# Nanobody side chains at the surface of a VapC toxin

The target is a type II toxin-antitoxin system VapC family toxin from Synechococcus elongatus.

Target sequence: MIQLLIDTHILVWYLQADHHLDAKTAELLEDTRYDLNVSIVSIWEMAIKSGLGKLSLTIEFKDLKDLLGRLSIAVLPVEFEDIHEYLNLPFFNDHRDPFDRMLIAQSMRRSLRIVSNDSSFDLYNVDRIWI

Starting nanobody, numbered sequentially along the chain: QVQLQESGGGLVQAGGSLRLSCAASGGTSRINTMGWFRQAPGKEREFVAASLKRGLNTYYADSVRGRFTISRDNAKNTVYLEMNSLKPEDTAVYYCAASRPPLAALERPEKYQFWGQGTQVTVSS

Here is the predicted structure of the unmutated complex.
Amino acid sequence: MIQLLIDTHILVWYLQADHHLDAKTAELLEDTRYDLNVSIVSIWEMAIKSGLGKLSLTIEFKDLKDLLGRLSIAVLPVEFEDIHEYLNLPFFNDHRDPFDRMLIAQSMRRSLRIVSNDSSFDLYNVDRIWI
Amino acid sequence: QVQLQESGGGLVQAGGSLRLSCAASGGTSRINTMGWFRQAPGKEREFVAASLKRGLNTYYADSVRGRFTISRDNAKNTVYLEMNSLKPEDTAVYYCAASRPPLAALERPEKYQFWGQGTQVTVSS
């Protein structure tokens, strides 16, 4: 099974049926040939942004775990080995977001393909899918 | 302009089987949750079953678990309800319902955006 790691913004767009999510990307996420994963750090990022008023979630946060379960989207924990990979990531001029850096680290360490529209991920040795 | 059309209702003897279909048209690639509700005379509309677009994730009301099976054909934009071991208390108008986002509260009819016209199922004793 091909393993995908879903970027935080892509997850939010999918969960909310947001028009910013391209139909082809939605079809990718609905294709059962792929196992879907989201990092716990994406969940944390959503909580931070919602608390700051920078993200309007239509689902109550307490229901998010059950919804991810219904969608068969696994929530990946942060493990020590992910943090070790994170520490070894090079810094490039304008890529310092710790959430993005952890997604990159997990993608590299766990051999996950990442679904993201952020081309800055291409600075790293990751397999990014964006349609 | 999503439109839902149910079919397959009818009269059946207790213990019998029926298969309901609900065909969706008009932008169906954007529909994630599809489900069935029913309403018996003099009662509130109640949840029967629902399916999310991804995988084989299916959910049932306790009253039908083990007897009814929901399935989905994404290529035909159609959801099915196989009803087995039917009882007189299953007599109702069955409604297809759909929502663009996946739903956490599958049993709440107010969360569904689109509804069919309903199909009558009558189970004689």

All structures and binding outcomes here are computed predictions, not laboratory measurements.

## The CDR loops around target R70

Round 1 makes the binder replacements S29T, L56G and L106F, with the starting design as the reference. S29 and L56 have no lasting target contact, while L106 in CDR3 lies against target R70. The way I see it, this is a predicted loss for binding. F106 still meets R70 and the other two remain uninvolved, so the contacts don't explain it.

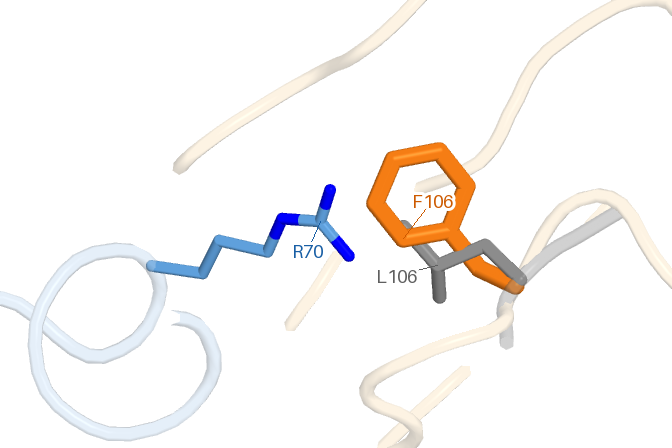
L106F beside target R70, with the old side chain gray, the new one orange and target residues blue. The close-ups each come from a single predicted structure, whose polar contacts are dashed; some don't hold up in repeat predictions, and the text doesn't count them.

Round 2 tries Y59E and P102A. Y59 in CDR2 rests on target R70, and P102 in CDR3 sits against target L15, L67 and L71. Following these replacements, the binder is predicted to bind more weakly. E59 hardly reaches R70, despite its opposite charge. A102 keeps L67 and L71 and forms a backbone hydrogen bond with L15, but binder P101 leaves target A17. Losing the aromatic face or proline's rigidity could be responsible.

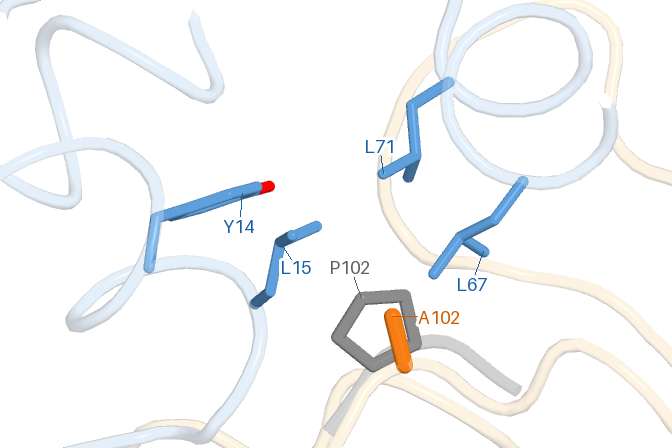
P102A with target Y14, L15, L67 and L71.

Round 3 combines S29Y, A104T and L106I. S29 is free of the target, A104 touches target D63 and hydrogen-bonds to R70 through its backbone, and L106 leans on R70. Against the reference, predicted binding is weaker. Y29 reaches target L21 and A23, and T104 adds L67, but I106 only grazes R70. Extra contacts evidently don't guarantee a gain, and isoleucine's branching may suit R70 poorly.

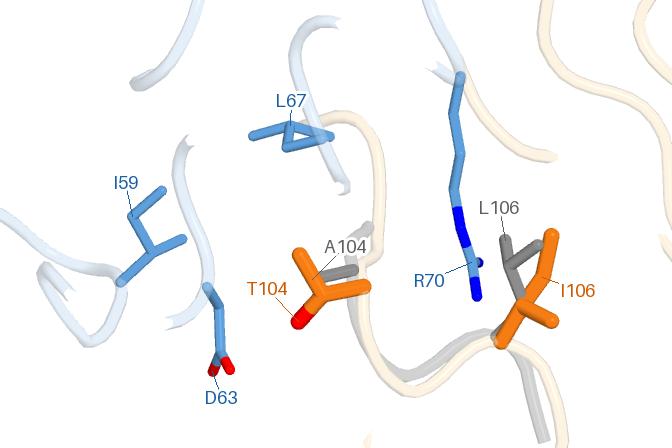
A104T and L106I with target I59, D63, L67 and R70.

Round 4 brings L52I, A104Y and L106R. L52 in CDR2 covers target R70 and L71, A104 meets D63 and R70, and L106 meets R70. The modelled complex binds far less tightly than the reference. No reliable pose emerges, so I can only infer that tyrosine crowds alanine's site or that R106 repels target R70.

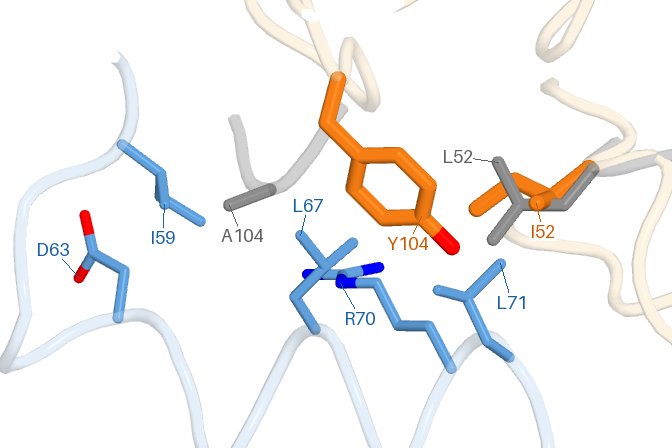
A104Y and L52I laid onto the earlier design's pose, with target I59, D63, L67, R70 and L71.

Round 5 pairs R100S with L106F. In CDR3, R100 just brushes target A17 and L106 rests on target R70. The predicted interface is less stable. S100 and F106 make much the same contacts as before, leaving the cause unclear.

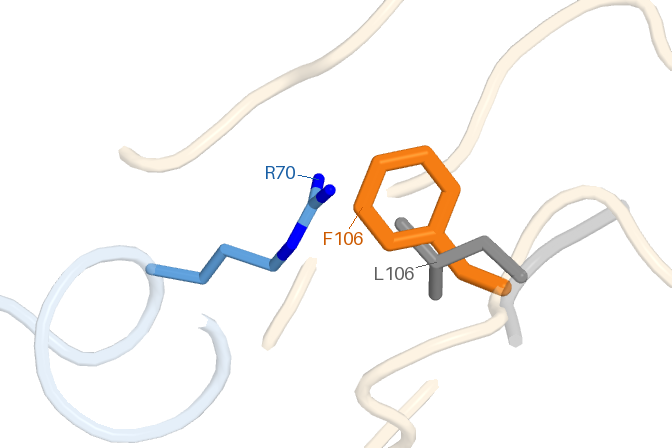
L106F next to target R70.

## CDR2 and the first half of CDR3

Round 6 makes T33A, G55K and R100S. T33 in CDR1 has no persistent target contact, G55 in CDR2 skims target T32, and R100 skims target A17. I read this as a predicted gain for binding, and all three carry into the new reference.

K55 now lies against T32, while A33 and S100 contribute little directly. Elsewhere, binder R30 gains target A26 and a salt bridge to E30, and binder A104 reaches L67, though binder R54 loses its hydrogen bond to D31. Lysine's long chain or a resettling of the loops may help, but no replacement can be credited alone.

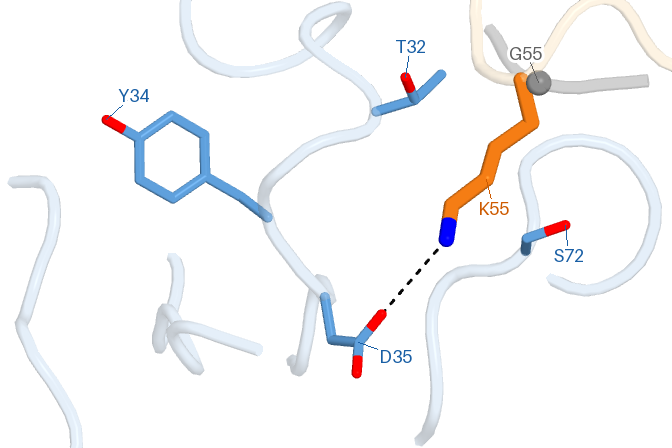
G55K with target T32, Y34, D35 and S72.

Round 7 tries S100A, L103I and L106Q. S100 is marginally in touch with target A17, L103 likewise with L67 and R70, and L106 sits on R70. With these changes, the binder is expected to bind much more weakly. A100 still grazes A17, I103 grazes only L67, and Q106 both contacts and hydrogen-bonds to R70. Such small shifts don't explain so large a drop, though a nonpolar cover for R70 may be worth more than a hydrogen bond.

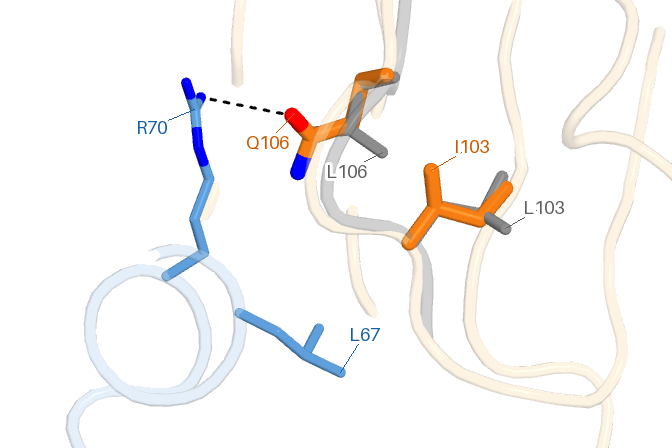
L106Q and L103I with target L67 and R70.

Round 8 pairs K53T with S100E. K53 in CDR2 lies along target E30 and forms a salt bridge with it, while S100 scarcely meets A17. Compared with the reference, predicted binding is far weaker, and the binder's placement becomes uncertain. Threonine has neither the reach nor the charge for that bridge. E100 also adds negative charge near an acidic target, so either could be at fault.

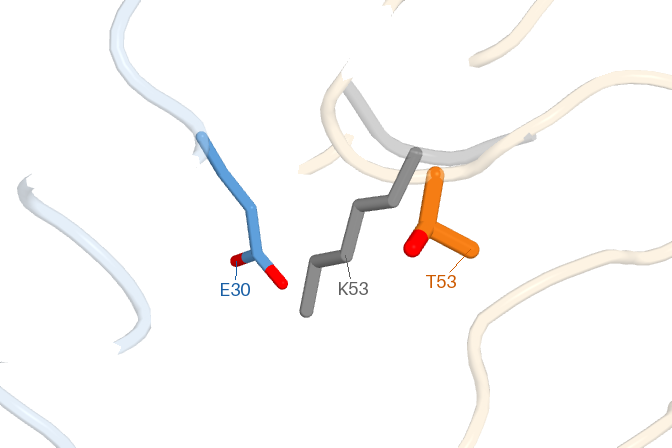
K53T laid onto the earlier design's pose, with target E30.

Round 9 combines L52E, R54W and P102Y. L52 contacts target R70 and L71. R54 hydrogen-bonds to the backbone of target L29 and Y34 and touches E30 and L36, while P102 nestles against L15, L67 and L71. This complex is predicted to bind much less tightly than the reference, with no trustworthy pose. Tryptophan cannot reproduce arginine's spread of hydrogen bonds, tyrosine may overfill the leucine patch, and glutamate puts charge beside L71.

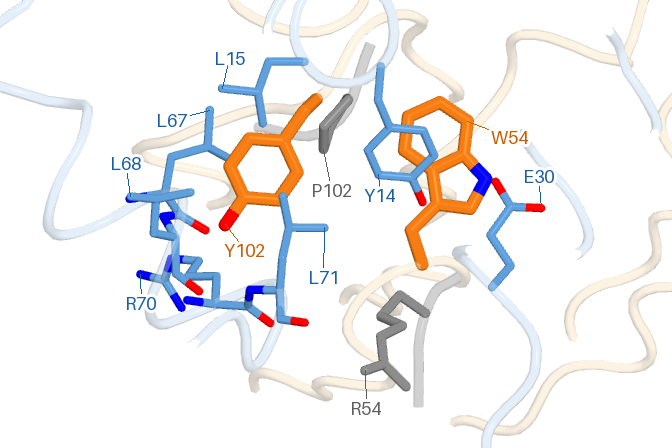
R54W and P102Y laid onto the earlier design's pose, with target Y14, L15, E30, L67, L68, R70 and L71.

## The target's acidic side chains

Round 10 makes K53R and A105Y. K53 holds the salt bridge to target E30, and A105 in CDR3 has no regular partner. The modelled interface is more stable, so both replacements join the reference. R53 preserves the bridge, while Y105 rests on target D63 and hydrogen-bonds to D63 and D66. Tyrosine offers these aspartates both a broad ring and a hydroxyl donor. That looks the likelier source of the gain, although R53 may share in it.

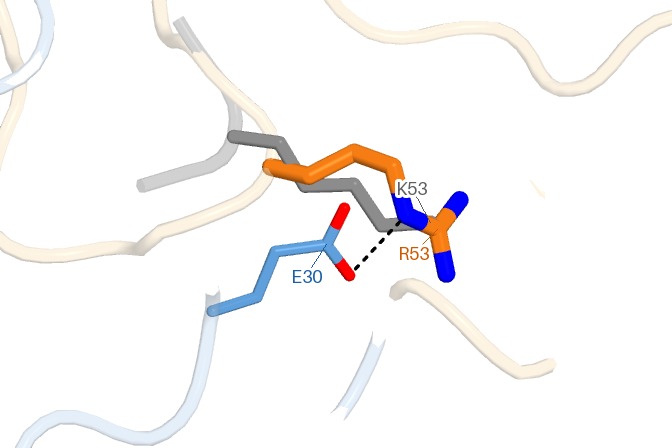
K53R with target E30.

Round 11 tries R53K, S100D and Y105G. R53 pairs with target E30, S100 lightly touches A17, and Y105 engages D63 and D66. To my eye, this is a large predicted loss, and no dependable pose results. Earlier references accommodate K53, so I suspect the missing tyrosine, the flexibility of glycine or the acid at 100.

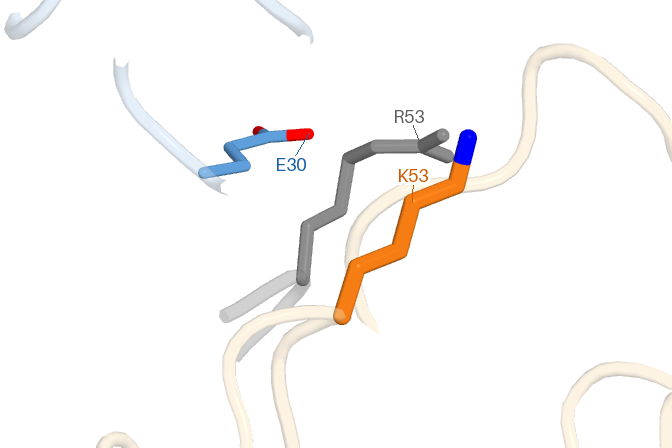
R53K with target E30.

## Contacts along target L71 and the 29–36 segment

Round 12 pairs N57Y with S100G. N57 in CDR2 touches target L71 and hydrogen-bonds to S72, and S100 grazes A17. After these replacements, the binder is predicted to bind more weakly. G100 still grazes A17, and Y57 keeps the hydrogen bond while spreading over R70, L71 and S72. Binder Y105 gains packing on D66, but binder L52 loses L71, Y59 its hydrogen bond to R70, and E107 its salt bridge to R70. The larger ring may displace its neighbors, or glycine may loosen CDR3.

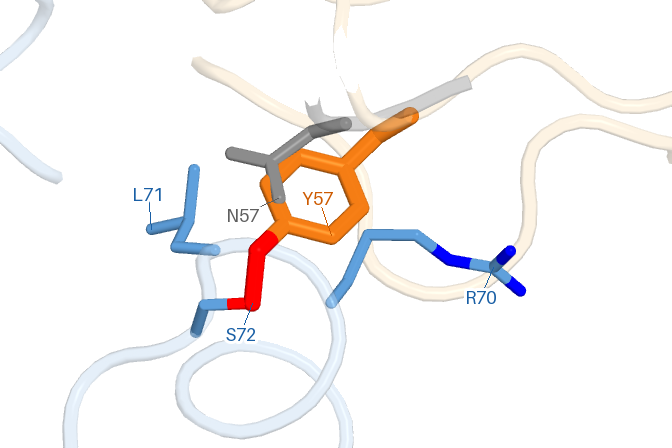
N57Y with target R70, L71 and S72.

Round 13 brings R54K, S100P and Y105F. R54 touches target E30 and L36 and hydrogen-bonds to the Y34 backbone, S100 brushes A17, and Y105 hydrogen-bonds to D63 and D66. Next to the reference, predicted binding is far weaker, without a convincing pose. Lysine keeps the charge but lacks arginine's planar array of donors, and phenylalanine keeps the ring but lacks the hydroxyl. Proline could also distort CDR3.

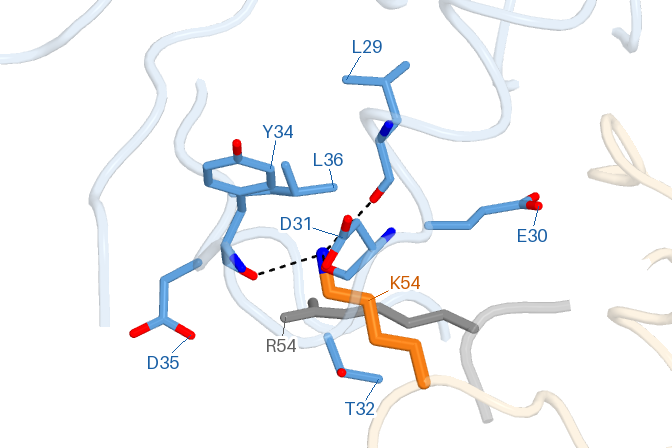
R54K with target L29, E30, D31, T32, Y34, D35 and L36.

Round 14 combines L52N, Y59L and L106F. All three old side chains rest on target R70. L52 also touches L71, and Y59 hydrogen-bonds to the R70 backbone. The computed complex binds more tightly than the reference, and all three are kept.

N52 retains only L71, L59 hardly meets R70, and F106 stays on it. Binder R54 gains hydrogen bonds to the backbone of target L29, D31 and L71. Meanwhile binder R30 loses A26, N57 its packing on L71, and E107 its bridge to R70. Smaller CDR2 side chains may let R54 settle better. L106F also appears in the weaker designs of rounds 1 and 5, so its value is unresolved.

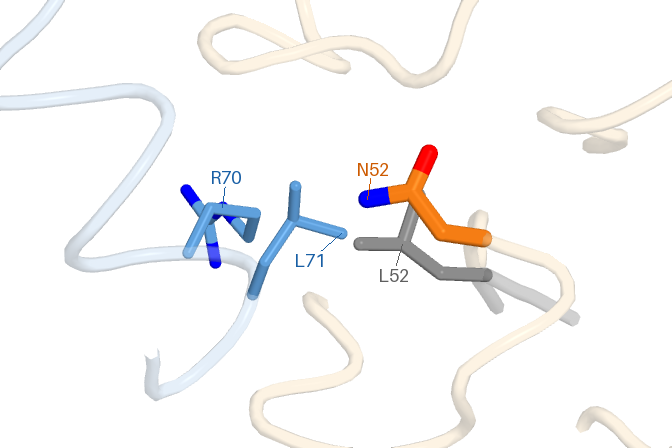
L52N with target R70 and L71.

## CDR1 at target Y14

Round 15 pairs N32D with L56M. N32 in CDR1 hydrogen-bonds to target Y14, and L56 in CDR2 now lies against target T32 and S72. The predicted interface is much less stable, and the model finds no secure placement. Aspartate removes the amide donor and adds negative charge, which I suspect matters more than the mild change to methionine.

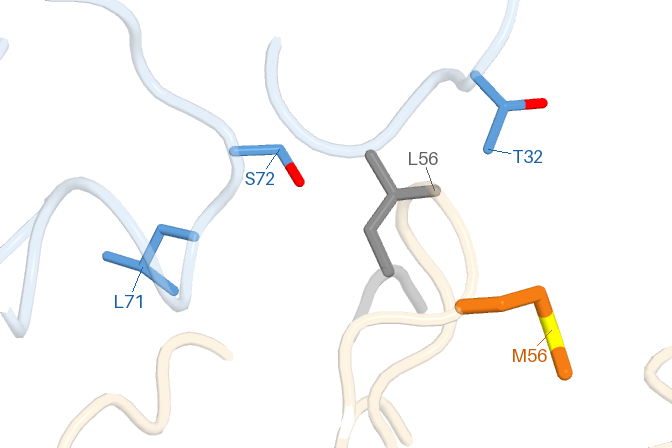
L56M with target T32, L71 and S72.

## The whole interface

The best design is that of round 14, carrying T33A, L52N, K53R, G55K, Y59L, R100S, A105Y and L106F. It has a confidently modelled interface and is predicted to bind far better than the start.

Its sequence: QVQLQESGGGLVQAGGSLRLSCAASGGTSRINAMGWFRQAPGKEREFVAASNRRKLNTLYADSVRGRFTISRDNAKNTVYLEMNSLKPEDTAVYYCAASSPPLAYFERPEKYQFWGQGTQVTVSS

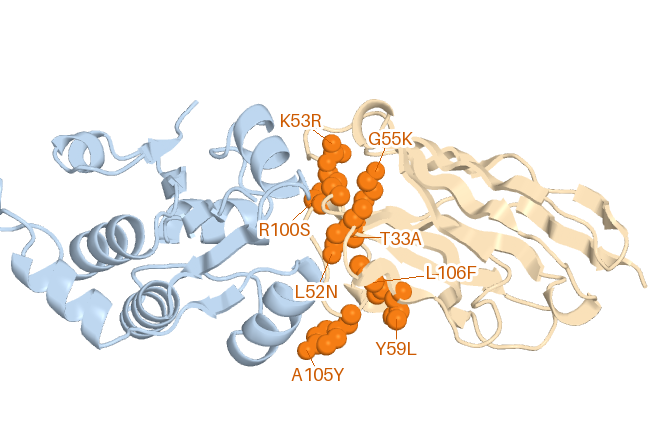
The final complex, with the target pale blue, the binder pale orange and side chains that differ from the start as orange spheres.

The predictions favor positive charge toward target E30, supplied by binder R30 and R53, and arginine at 54 to hydrogen-bond with the backbone of target L29, D31, Y34 and L71. They also favor asparagine at 32 for target Y14, compact asparagines at 52 and 57 along target residues 69–72, and leucine at 56 against T32 and S72.

In CDR3, the favored design sets P101 on target A17 and P102 on the patch formed by L15, L67 and L71. A small A104 offers its backbone to target R70, Y105 hydrogen-bonds to D63 and D66, and phenylalanine or leucine at 106 covers R70.

The predictions argue against acids at binder positions 32, 52, 59 and 100, bulky rings at 54, 57, 102 and 104, and arginine or glutamine at 106. They also discourage giving up the charge at 53, the arginine at 54 or the hydroxyl at 105. Since every round changes several residues, these preferences are inferred from combinations.